# Notebook: a minibinder against a Halobellus molybdopterin-binding oxidoreductase

Target, molybdopterin-binding oxidoreductase from Halobellus (possibly one domain of it): MTATPDAHVTVDGESSVRIPVPLPADHGHETATVEGAFRCSTGDLIAEEWTGLAVDALLLDADAPDETTHVQVAGEDGFTVCVPVGAALDGVLSFAESGESVESDPRFAAPGVSGTRTVKGVRRVRPITLDPSEHPEEREELNPAESDDE

Starting binder: RYRFVRAYRNGELLQLTQPAKLFLYRDAADPDGRATVSIGDFRFRLRIRELDPDTNTLIARDRDGRESTATYYFRDGRLWIDLPEGFTIVFAR

Modelled complex:
Amino acid sequence: MTATPDAHVTVDGESSVRIPVPLPADHGHETATVEGAFRCSTGDLIAEEWTGLAVDALLLDADAPDETTHVQVAGEDGFTVCVPVGAALDGVLSFAESGESVESDPRFAAPGVSGTRTVKGVRRVRPITLDPSEHPEEREELNPAESDDE
Amino acid sequence: RYRFVRAYRNGELLQLTQPAKLFLYRDAADPDGRATVSIGDFRFRLRIRELDPDTNTLIARDRDGRESTATYYFRDGRLWIDLPEGFTIVFAR
């Protein structure tokens, strides 16, 4: 028997929603297309479209608490962002990306979230509640370290 | 926080295989607030306007940007939401 590791995305509200990676054709989750506008170095605005699973639907399906202020999105490599809930609600988990040799790893993208915070290989989406005195960057990891390697 | 109690479509009690759900939030950057409601295969995305004591109106927006009106009210200690497509959903806290 050959075993292929089963990867999934976990959306951890008060309930958990688990999404297989790669995404099955009959997955049953709501899809959405979102657009972002980027100002390139020439000054032109370039629209970019992302199609994927609607994050607001996933959070609802996972029973995200009403007091949620931010959403933490973490990738397989430990890259982790913490974005305001309003921005996350307009976002998607895109599985349909790339003419590159990508094994359908989901990417998080949202209009109003910087491209440097587009998480690749998403494995966890977590609604969280931060106090006004807390800083969302305390819940981020933008330079995941391989601290155990050497 | 809000627990599904029952729902109606065009006045008729619905039998649902899964409870209807409600997610409410307010963002400091979005003073109108938002709600997402699911019932059966339907999902409603709502904007919460500032409350007028004389009206309890929500703006429902579908993915195509079409807007319609929804209303909410409290009756018997429960939240009632009247939505497009003939739905009425009752939630308890």
């Amino acid at each position: 028997m050959t075993a292929t590791p089963d990867a999934h995305v976990t959306v951890d509200g008060e309930s958990s929603v688990r999404i297989p990676v790669p995404l099955p054709a009959d997955h049953g989750h709501e899809t959405a297309t979102v657009e972002g506008a980027f100002r390139c170095s020439t000054g032109d605005l370039i629209a970019e479209e992302w199609t994927g699973l609607a994050v607001d639907a996933l959070l609802l399906d996972a029973d995200a608490p009403d007091e949620t202020t931010h959403v933490q999105v973490a990738g397989e490599d430990g890259f982790t962002v913490c974005v305001p809930v309003g921005a996350a609600l307009d976002g998607v988990l895109s599985f349909a990306e790339s003419g590159e040799s990508v094994e359908s790893d989901p990417r998080f993208a949202a209009p109003g979230v910087s491209g440097t915070r587009t998480v690749k290989g998403v494995r966890r989406v977590r609604p969280i509640t931060l106090d006004p005195s807390e800083h969302p960057e305390e819940r981020e990891e933008l330079n995941p370290a391989e601290s155990d390697d050497e | 926080r809000y627990r599904f109690v029952r729902a109606y479509r065009n006045g008729e009690l619905l039998q649902l295989t899964q409870p209807a759900k409600l997610f409410l939030y307010r963002d400091a950057a979005d003073p109108d607030g938002r709600a997402t409601v699911s019932i059966g295969d339907f999902r409603f995305r709502l904007r919460i306007r500032e409350l007028d004591p004389d009206t309890n109106t929500l703006i429902a927006r579908d993915r195509d940007g079409r807007e319609s009106t929804a209303t909410y009210y409290f009756r018997d200690g429960r939240l009632w939401i009247d939505l497009p497509e003939g739905f009425t959903i009752v939630f308890a806290r």

Every structure and binding outcome below is a computer prediction drawn from modeled target-binder complexes; nothing was measured.

## 1. R34Y/R63E

Two binder arginines were swapped together. R34, on strand 3, formed a salt bridge with target D90. R63, in a loop, lay against target E30, paired with its charge, and used its side chain to hydrogen-bond the backbone of T31.

The pair was predicted to be harmful, so the starting design remained the running best. The model did not place Y34 or E63 dependably, so their new contacts can't be read. A likely reason is charge: Y34 is neutral opposite D90, and E63 is acidic near the equally acidic E30.

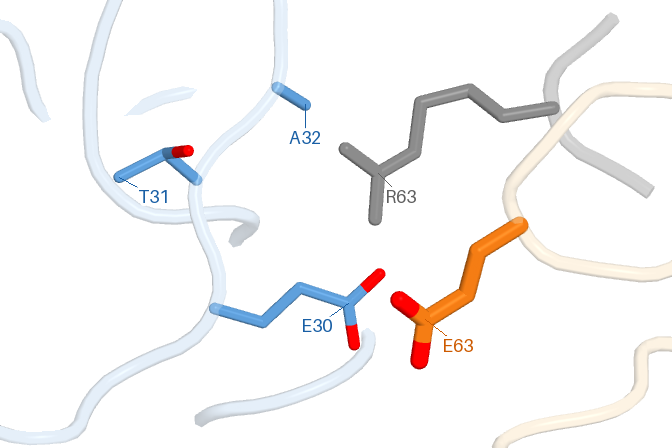
R63E laid onto the earlier design's pose, with the old side chain gray, the new one orange and target residues E30, T31 and A32 blue. The close-ups each come from a single predicted structure, whose polar contacts are dashed; the description keeps to bonds found in a majority of the models.

## 2. K21P/L24K

Both positions are on strand 2 of the binder. K21 rested on target L60, hydrogen-bonded the backbone of D61 through its side chain and formed a salt bridge with D63. L24 made only marginal contact with D66.

This round scored below the running best in silico and was not carried forward. Neither new residue had a reliable modeled position. P21 has no charge to offer D63, which probably hurt; the separate effect of K24 is unknown.

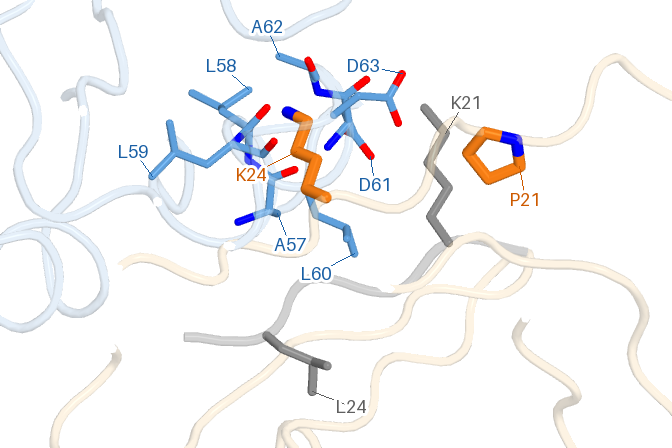
K21P and L24K laid onto the earlier design's pose, near target residues L60, D61 and D63.

## 3. R45Q

Here a single swap tested R45, on strand 4, which formed a salt bridge with target D56.

R45Q was expected to hurt binding, and R45 stayed. The placement of Q45 was too uncertain to assign contacts. Glutamine is polar but uncharged, so the likeliest loss is the ionic attraction to D56.

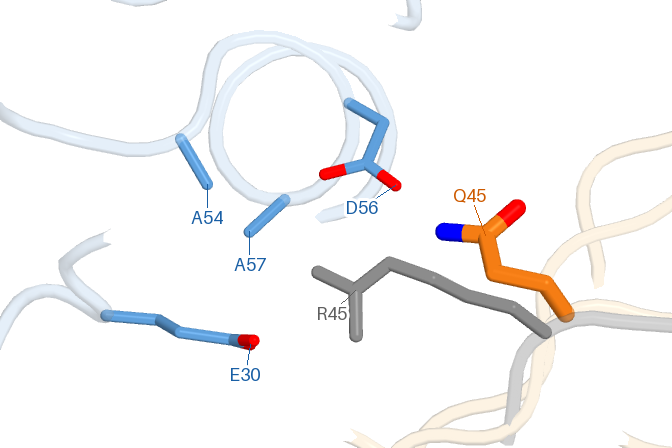
R45Q laid onto the earlier design's pose, near target residues E30, A54, D56 and A57.

## 4. R63W

This round returned to loop residue R63 alone, with its contacts to target E30 and the backbone of T31 still in place in the running best.

The tryptophan was predicted to be damaging, and the swap was dropped. The model gave no trustworthy position for W63. Its large, uncharged side chain can't form a salt bridge with E30, which may explain the decline.

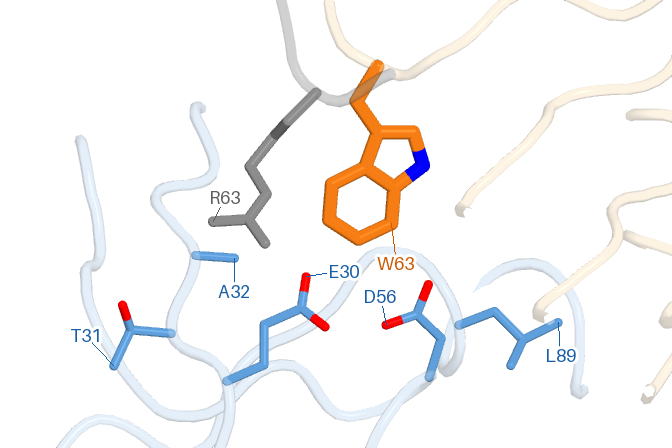
R63W laid onto the earlier design's pose, near target residues E30, T31, A32, D56 and L89.

## 5. K21N/Y25S

Two strand 2 residues changed. K21 still held its contacts with L60, D61 and D63 of the target. Y25 lay against target V85, G86 and L89.

The pair underperformed the running best in silico, which therefore stayed unchanged. Contacts for N21 and S25 could not be assigned with any assurance. N21 lacks lysine's charge and S25 is small and polar beside V85 and L89; either could have contributed, and this round can't separate them.

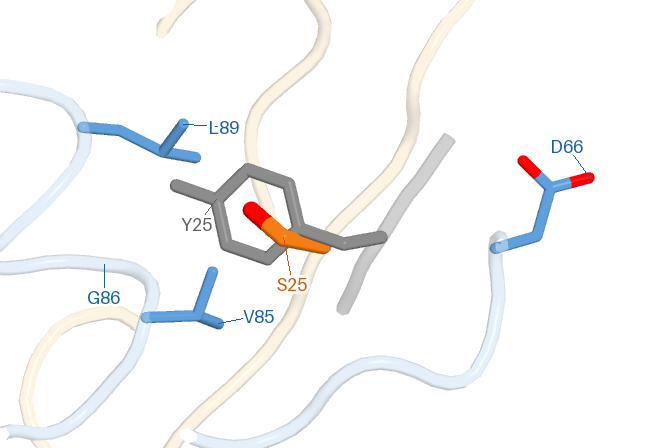
Y25S, with target residues D66, V85, G86 and L89.

## 6. Y25M

Y25 was then swapped alone. In the running best it covered target V85, G86 and L89.

Methionine was predicted to be harmless, level with tyrosine, and the running best kept Y25. M25 touched the same three target residues. An aromatic ring therefore seems unnecessary here, probably because a long nonpolar side chain can cover the same surface.

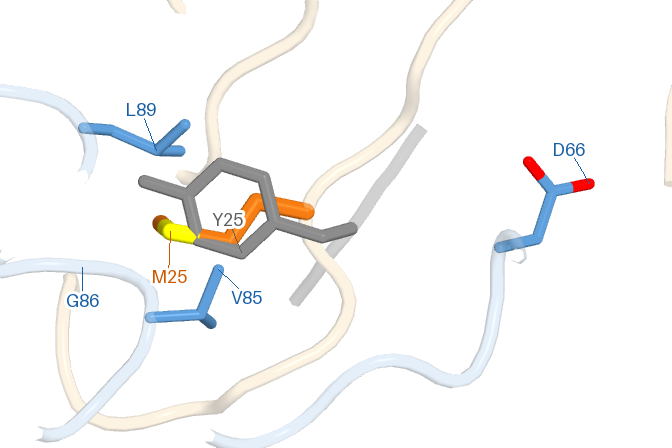
Y25M, with target residues D66, V85, G86 and L89.

## 7. T36I/R63A

T36, on strand 3, only grazed target D56 and L60. R63 was still paired with target E30 and hydrogen-bonded to the backbone of T31.

Together, the swaps were predicted to be helpful, and both entered the running best. I36 now rested on D56 and L60, while A63 made no lasting contact with the target. The larger nonpolar side chain at 36 may have more than repaid the contacts lost at 63, although neither swap was tested alone.

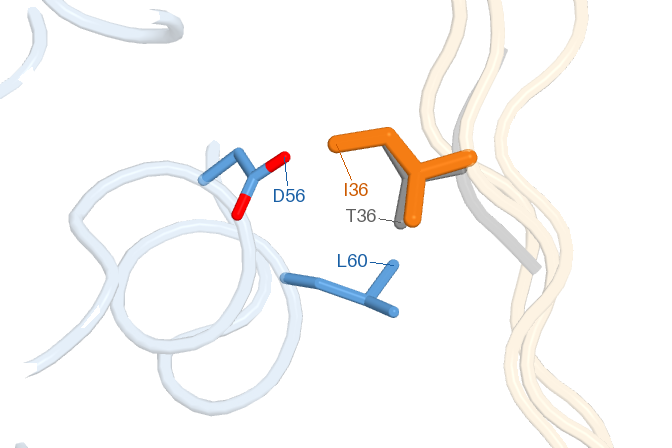
T36I, with target residues D56 and L60.

## 8. L24E/R43Q

With I36 and A63 in place, this round changed L24, which made slight contact with target D66, and R43, on strand 4. R43 formed a salt bridge with target E30 and lay against A57.

The double swap was predicted to be severely damaging and was not carried forward. Neither E24 nor Q43 settled into a position worth interpreting. The likely trouble is electrostatic: E24 brings a negative charge near D66, and Q43 removes a positive one from beside E30.

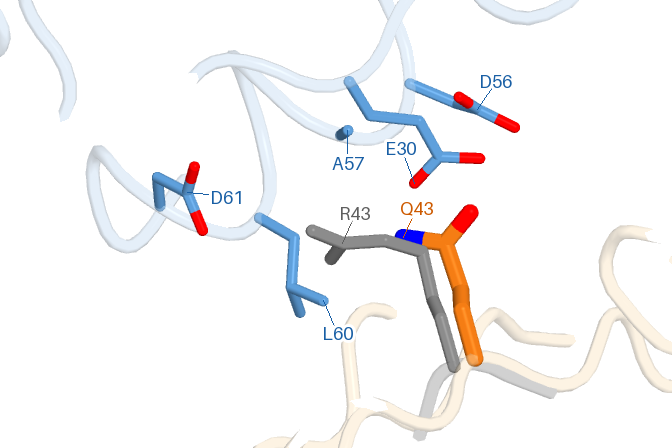
R43Q laid onto the earlier design's pose, near target residues E30, D56, A57, L60 and D61.

## 9. R1N/Y25L

R1, at the binder's N-terminus, was in fleeting contact with target E14 and D66. Y25 still covered V85, G86 and L89.

The pair outperformed the running best in silico, and both swaps were kept. The side chain of N1 hydrogen-bonded the backbones of target A64 and D66 and also touched P65. L25 kept V85 and L89, while I36 lost its contact with L60. The small polar N1 probably suits this exposed backbone, but the gain can't be divided between the two swaps.

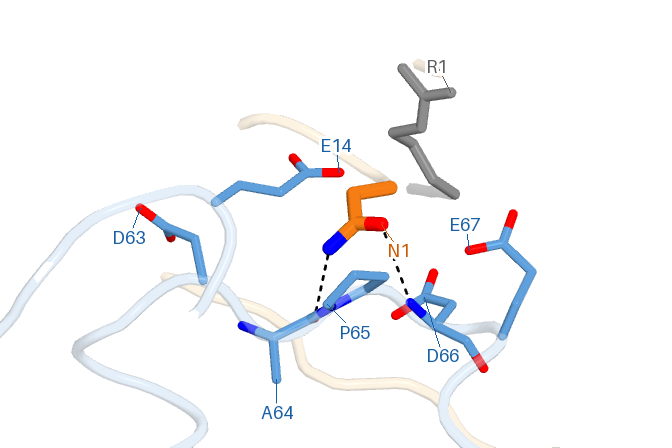
R1N, with target residues E14, D63, A64, P65, D66 and E67.

## 10. K21P/F23V

K21 retained its contacts with target L60, the backbone of D61 and D63. F23, two positions along strand 2, lay against target A64 and D66.

This combination was expected to hurt badly, and the running best kept both original residues. The model was unsure where P21 and V23 belonged. P21 again removes the charge facing D63, while V23 is smaller than phenylalanine and may cover less of the target. The pairing leaves their shares unknown.

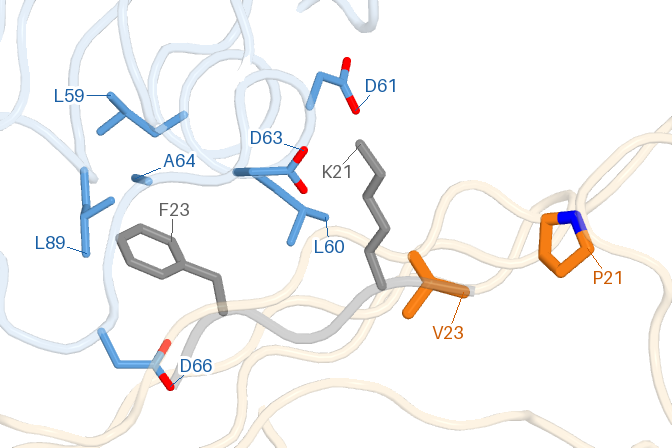
K21P and F23V laid onto the earlier design's pose, near target residues L59, L60, D61, D63, A64, D66 and L89.

## 11. I36R

I36, gained in round 7, was now tested by itself. In the current running best it lay against target D56.

The arginine scored far below the running best in silico, so I36 remained. No contacts could be assigned to R36 with certainty. Despite the acidic D56 nearby, a charged side chain appears unsuited to this spot, perhaps because it is costly to bury near nonpolar L60.

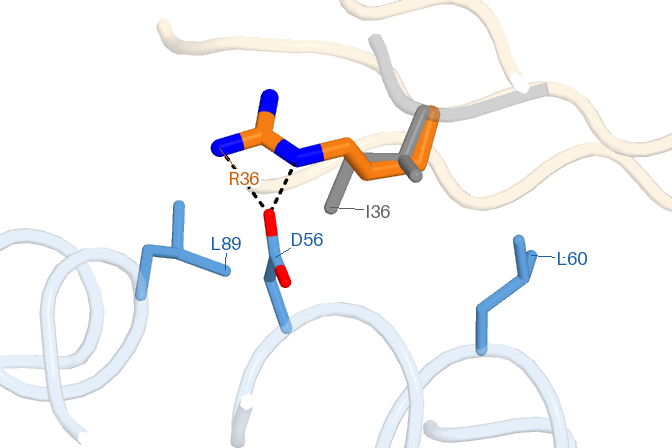
I36R, with target residues D56, L60 and L89.

## 12. F23W/R45Y

F23 lay against target A64 and D66. R45 now formed salt bridges with both E30 and D56 of the target.

The pair was predicted to be strongly harmful and was set aside. The modeled positions of W23 and Y45 were not dependable. Y45 can't supply arginine's positive charge to E30 and D56, a probable part of the loss; whether the bulk of W23 added to it remains open.

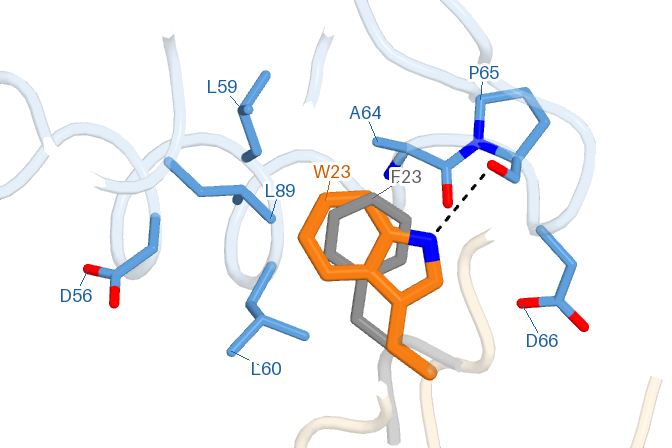
F23W, with target residues D56, L59, L60, A64, P65, D66 and L89.

## 13. F23H/L24I/R43Y

Three swaps came together. F23 touched target A64 and D66; L24 made a hydrogen bond to D66 through its own backbone; R43 paired with E30 and rested on A57.

The trio was predicted to be highly damaging, and none of it was carried forward. The whole binder shifted in the model. H23 reached L60 and A64, I24 only skimmed D66, and Y43 touched E30 and A57 without a salt bridge. I36 gained L89, but N1 lost its contacts with A64, P65 and D66. The missing charge at 43 may have contributed, though the shift prevents a clean assignment.

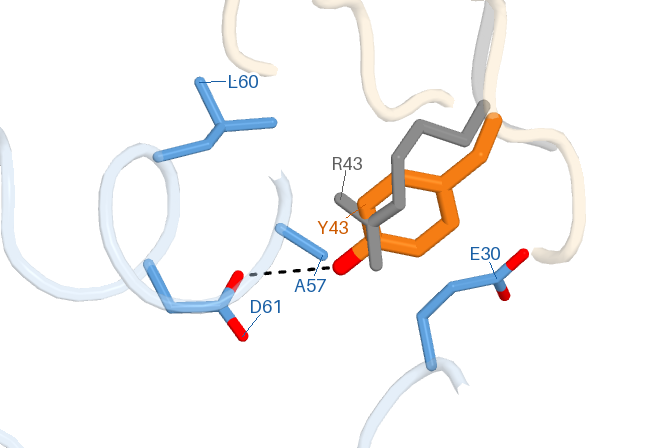
R43Y, with target residues E30, A57, L60 and D61.

## 14. N1G/R34L

N1 used its side chain to hydrogen-bond the backbones of target A64 and D66, and it touched P65. R34 hydrogen-bonded the backbone of G86 through its side chain, lay against L89 and formed a salt bridge with D90.

The two swaps together were predicted to be very harmful, leaving the running best as it was. Neither G1 nor L34 was placed convincingly. G1 has no side chain to make N1's hydrogen bonds, and L34 has no charge for D90, so both losses may matter.

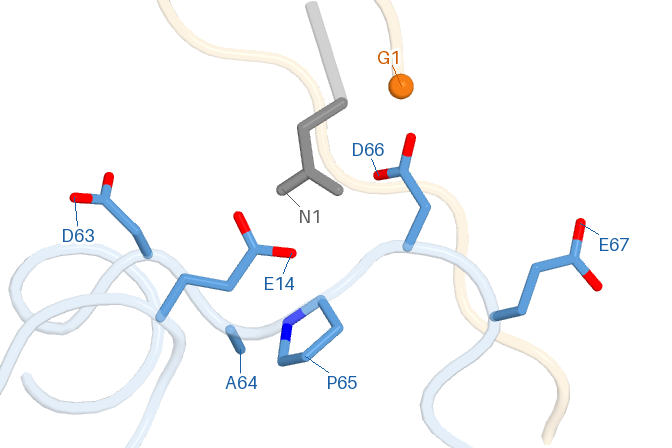
N1G, with target residues E14, D63, A64, P65, D66 and E67.

## 15. F23L

F23 was swapped alone this time. It lay against target A64 and D66.

Leucine was predicted to be advantageous, and L23 joined the running best. It touched L59, L60 and A64, while L25 lost its contact with V85. A nonpolar, non-aromatic side chain probably fits this greasy patch well.

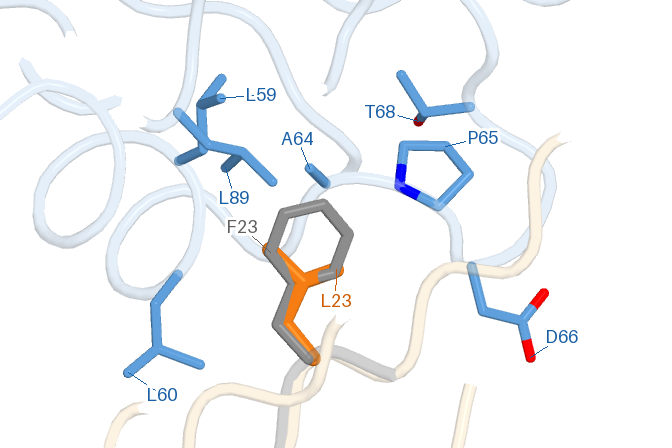
F23L, with target residues L59, L60, A64, P65, D66, T68 and L89.

## 16. N1H/D27E/R45V

N1 held the backbones of target A64 and D66 and touched P65. D27, in a loop, lay against V85. R45 formed salt bridges with E30 and D56.

This trio fell far below the running best in silico and was rejected. H1 kept only a hydrogen bond from its own backbone to D66, E27 had no lasting target contact, and V45 merely skirted D56. Elsewhere, L25 regained V85 but lost T68, R26 gained contacts with D66 and E67, and L23 lost L59. The lost charge at 45 is a likely contributor, but the three effects can't be separated.

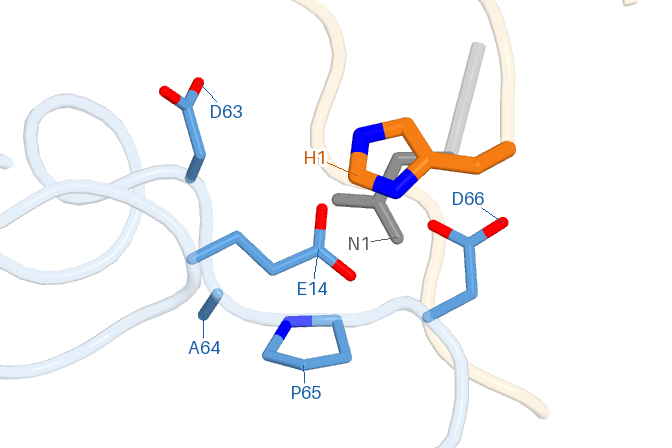
N1H, with target residues E14, D63, A64, P65 and D66.

## 17. L24I/L51E/T71S

L24 made slight contact with target D66. L51, in a loop, and T71, on strand 6, had no lasting contact with the target.

The trio was predicted to be helpful, and all three swaps were carried forward. The direct contacts at these positions hardly changed. Elsewhere, N1 gained a hydrogen bond from its own backbone to D66, and I36 touched A57 and L60. Nothing at the swapped positions explains the improvement, and no single swap can be credited.

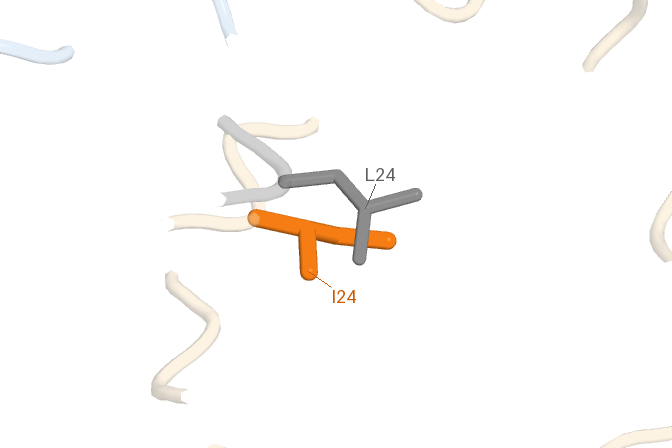
L24I; no target residue is close enough to be drawn.

## 18. L25A/R34K

L25 lay against target D66, T68 and L89. R34 hydrogen-bonded the backbone of G86, rested on L89 and paired with D90.

The pair was predicted to be tolerated, with no clear change, so the running best kept L25 and R34. A25 touched V85 and L89, and K34 preserved all of R34's contacts. Y2 and D27 gained hydrogen bonds, while N1 lost some of its contacts. Lysine's matching positive charge probably explains why position 34 coped.

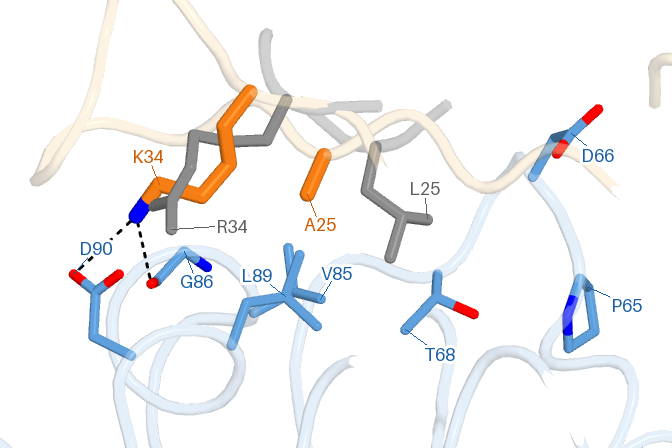
L25A and R34K, with target residues P65, D66, T68, V85, G86, L89 and D90.

## Best design overall

The design from round 17 finished as the overall best, predicted to bind far better than the starting binder. It carries R1N, F23L, L24I, Y25L, T36I, L51E, R63A and T71S.

Best design: NYRFVRAYRNGELLQLTQPAKLLILRDAADPDGRAIVSIGDFRFRLRIREEDPDTNTLIARDADGRESTASYYFRDGRLWIDLPEGFTIVFAR

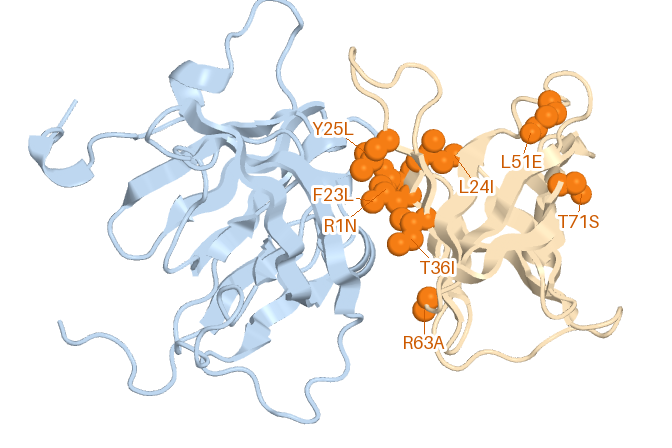
The whole complex, with the target pale blue, the binder pale orange and the side chains that differ from the start shown as orange spheres.

## What this target wants from a binder

The predictions favor positive charge against the target's acidic residues. R45, facing E30 and D56, has the clearest support: glutamine alone was predicted to hurt, and tyrosine and valine appeared in losing combinations. R43 (E30, D61), K21 (D63) and R34 (D90) follow the same pattern, but their unfavorable replacements were always tested alongside other swaps. At 34, lysine looked acceptable.

Between these charges, nonpolar side chains are favored. Leucine at 23 was predicted to improve on phenylalanine by itself, covering L59, L60 and A64; valine, tryptophan and histidine appeared only in losing combinations. Isoleucine suits 36, near D56, A57 and L60, where arginine alone was predicted to be very damaging. Position 25 is more forgiving: methionine matched tyrosine, leucine was part of a winning pair, and alanine part of a neutral one.

At position 1, a small polar asparagine is favored for reaching the backbones of A64 and D66. Glycine and histidine there came only in losing groups, so the preference is provisional.

Avoid placing negative charge near E30 or D66, and avoid giving up the arginine at 45. Position 63 calls for more caution: glutamate and tryptophan fared poorly, yet alanine was accepted alongside T36I, so its salt bridge seems dispensable in that setting. The benefit of L24I, L51E and T71S is still unexplained and is best treated as belonging to the group.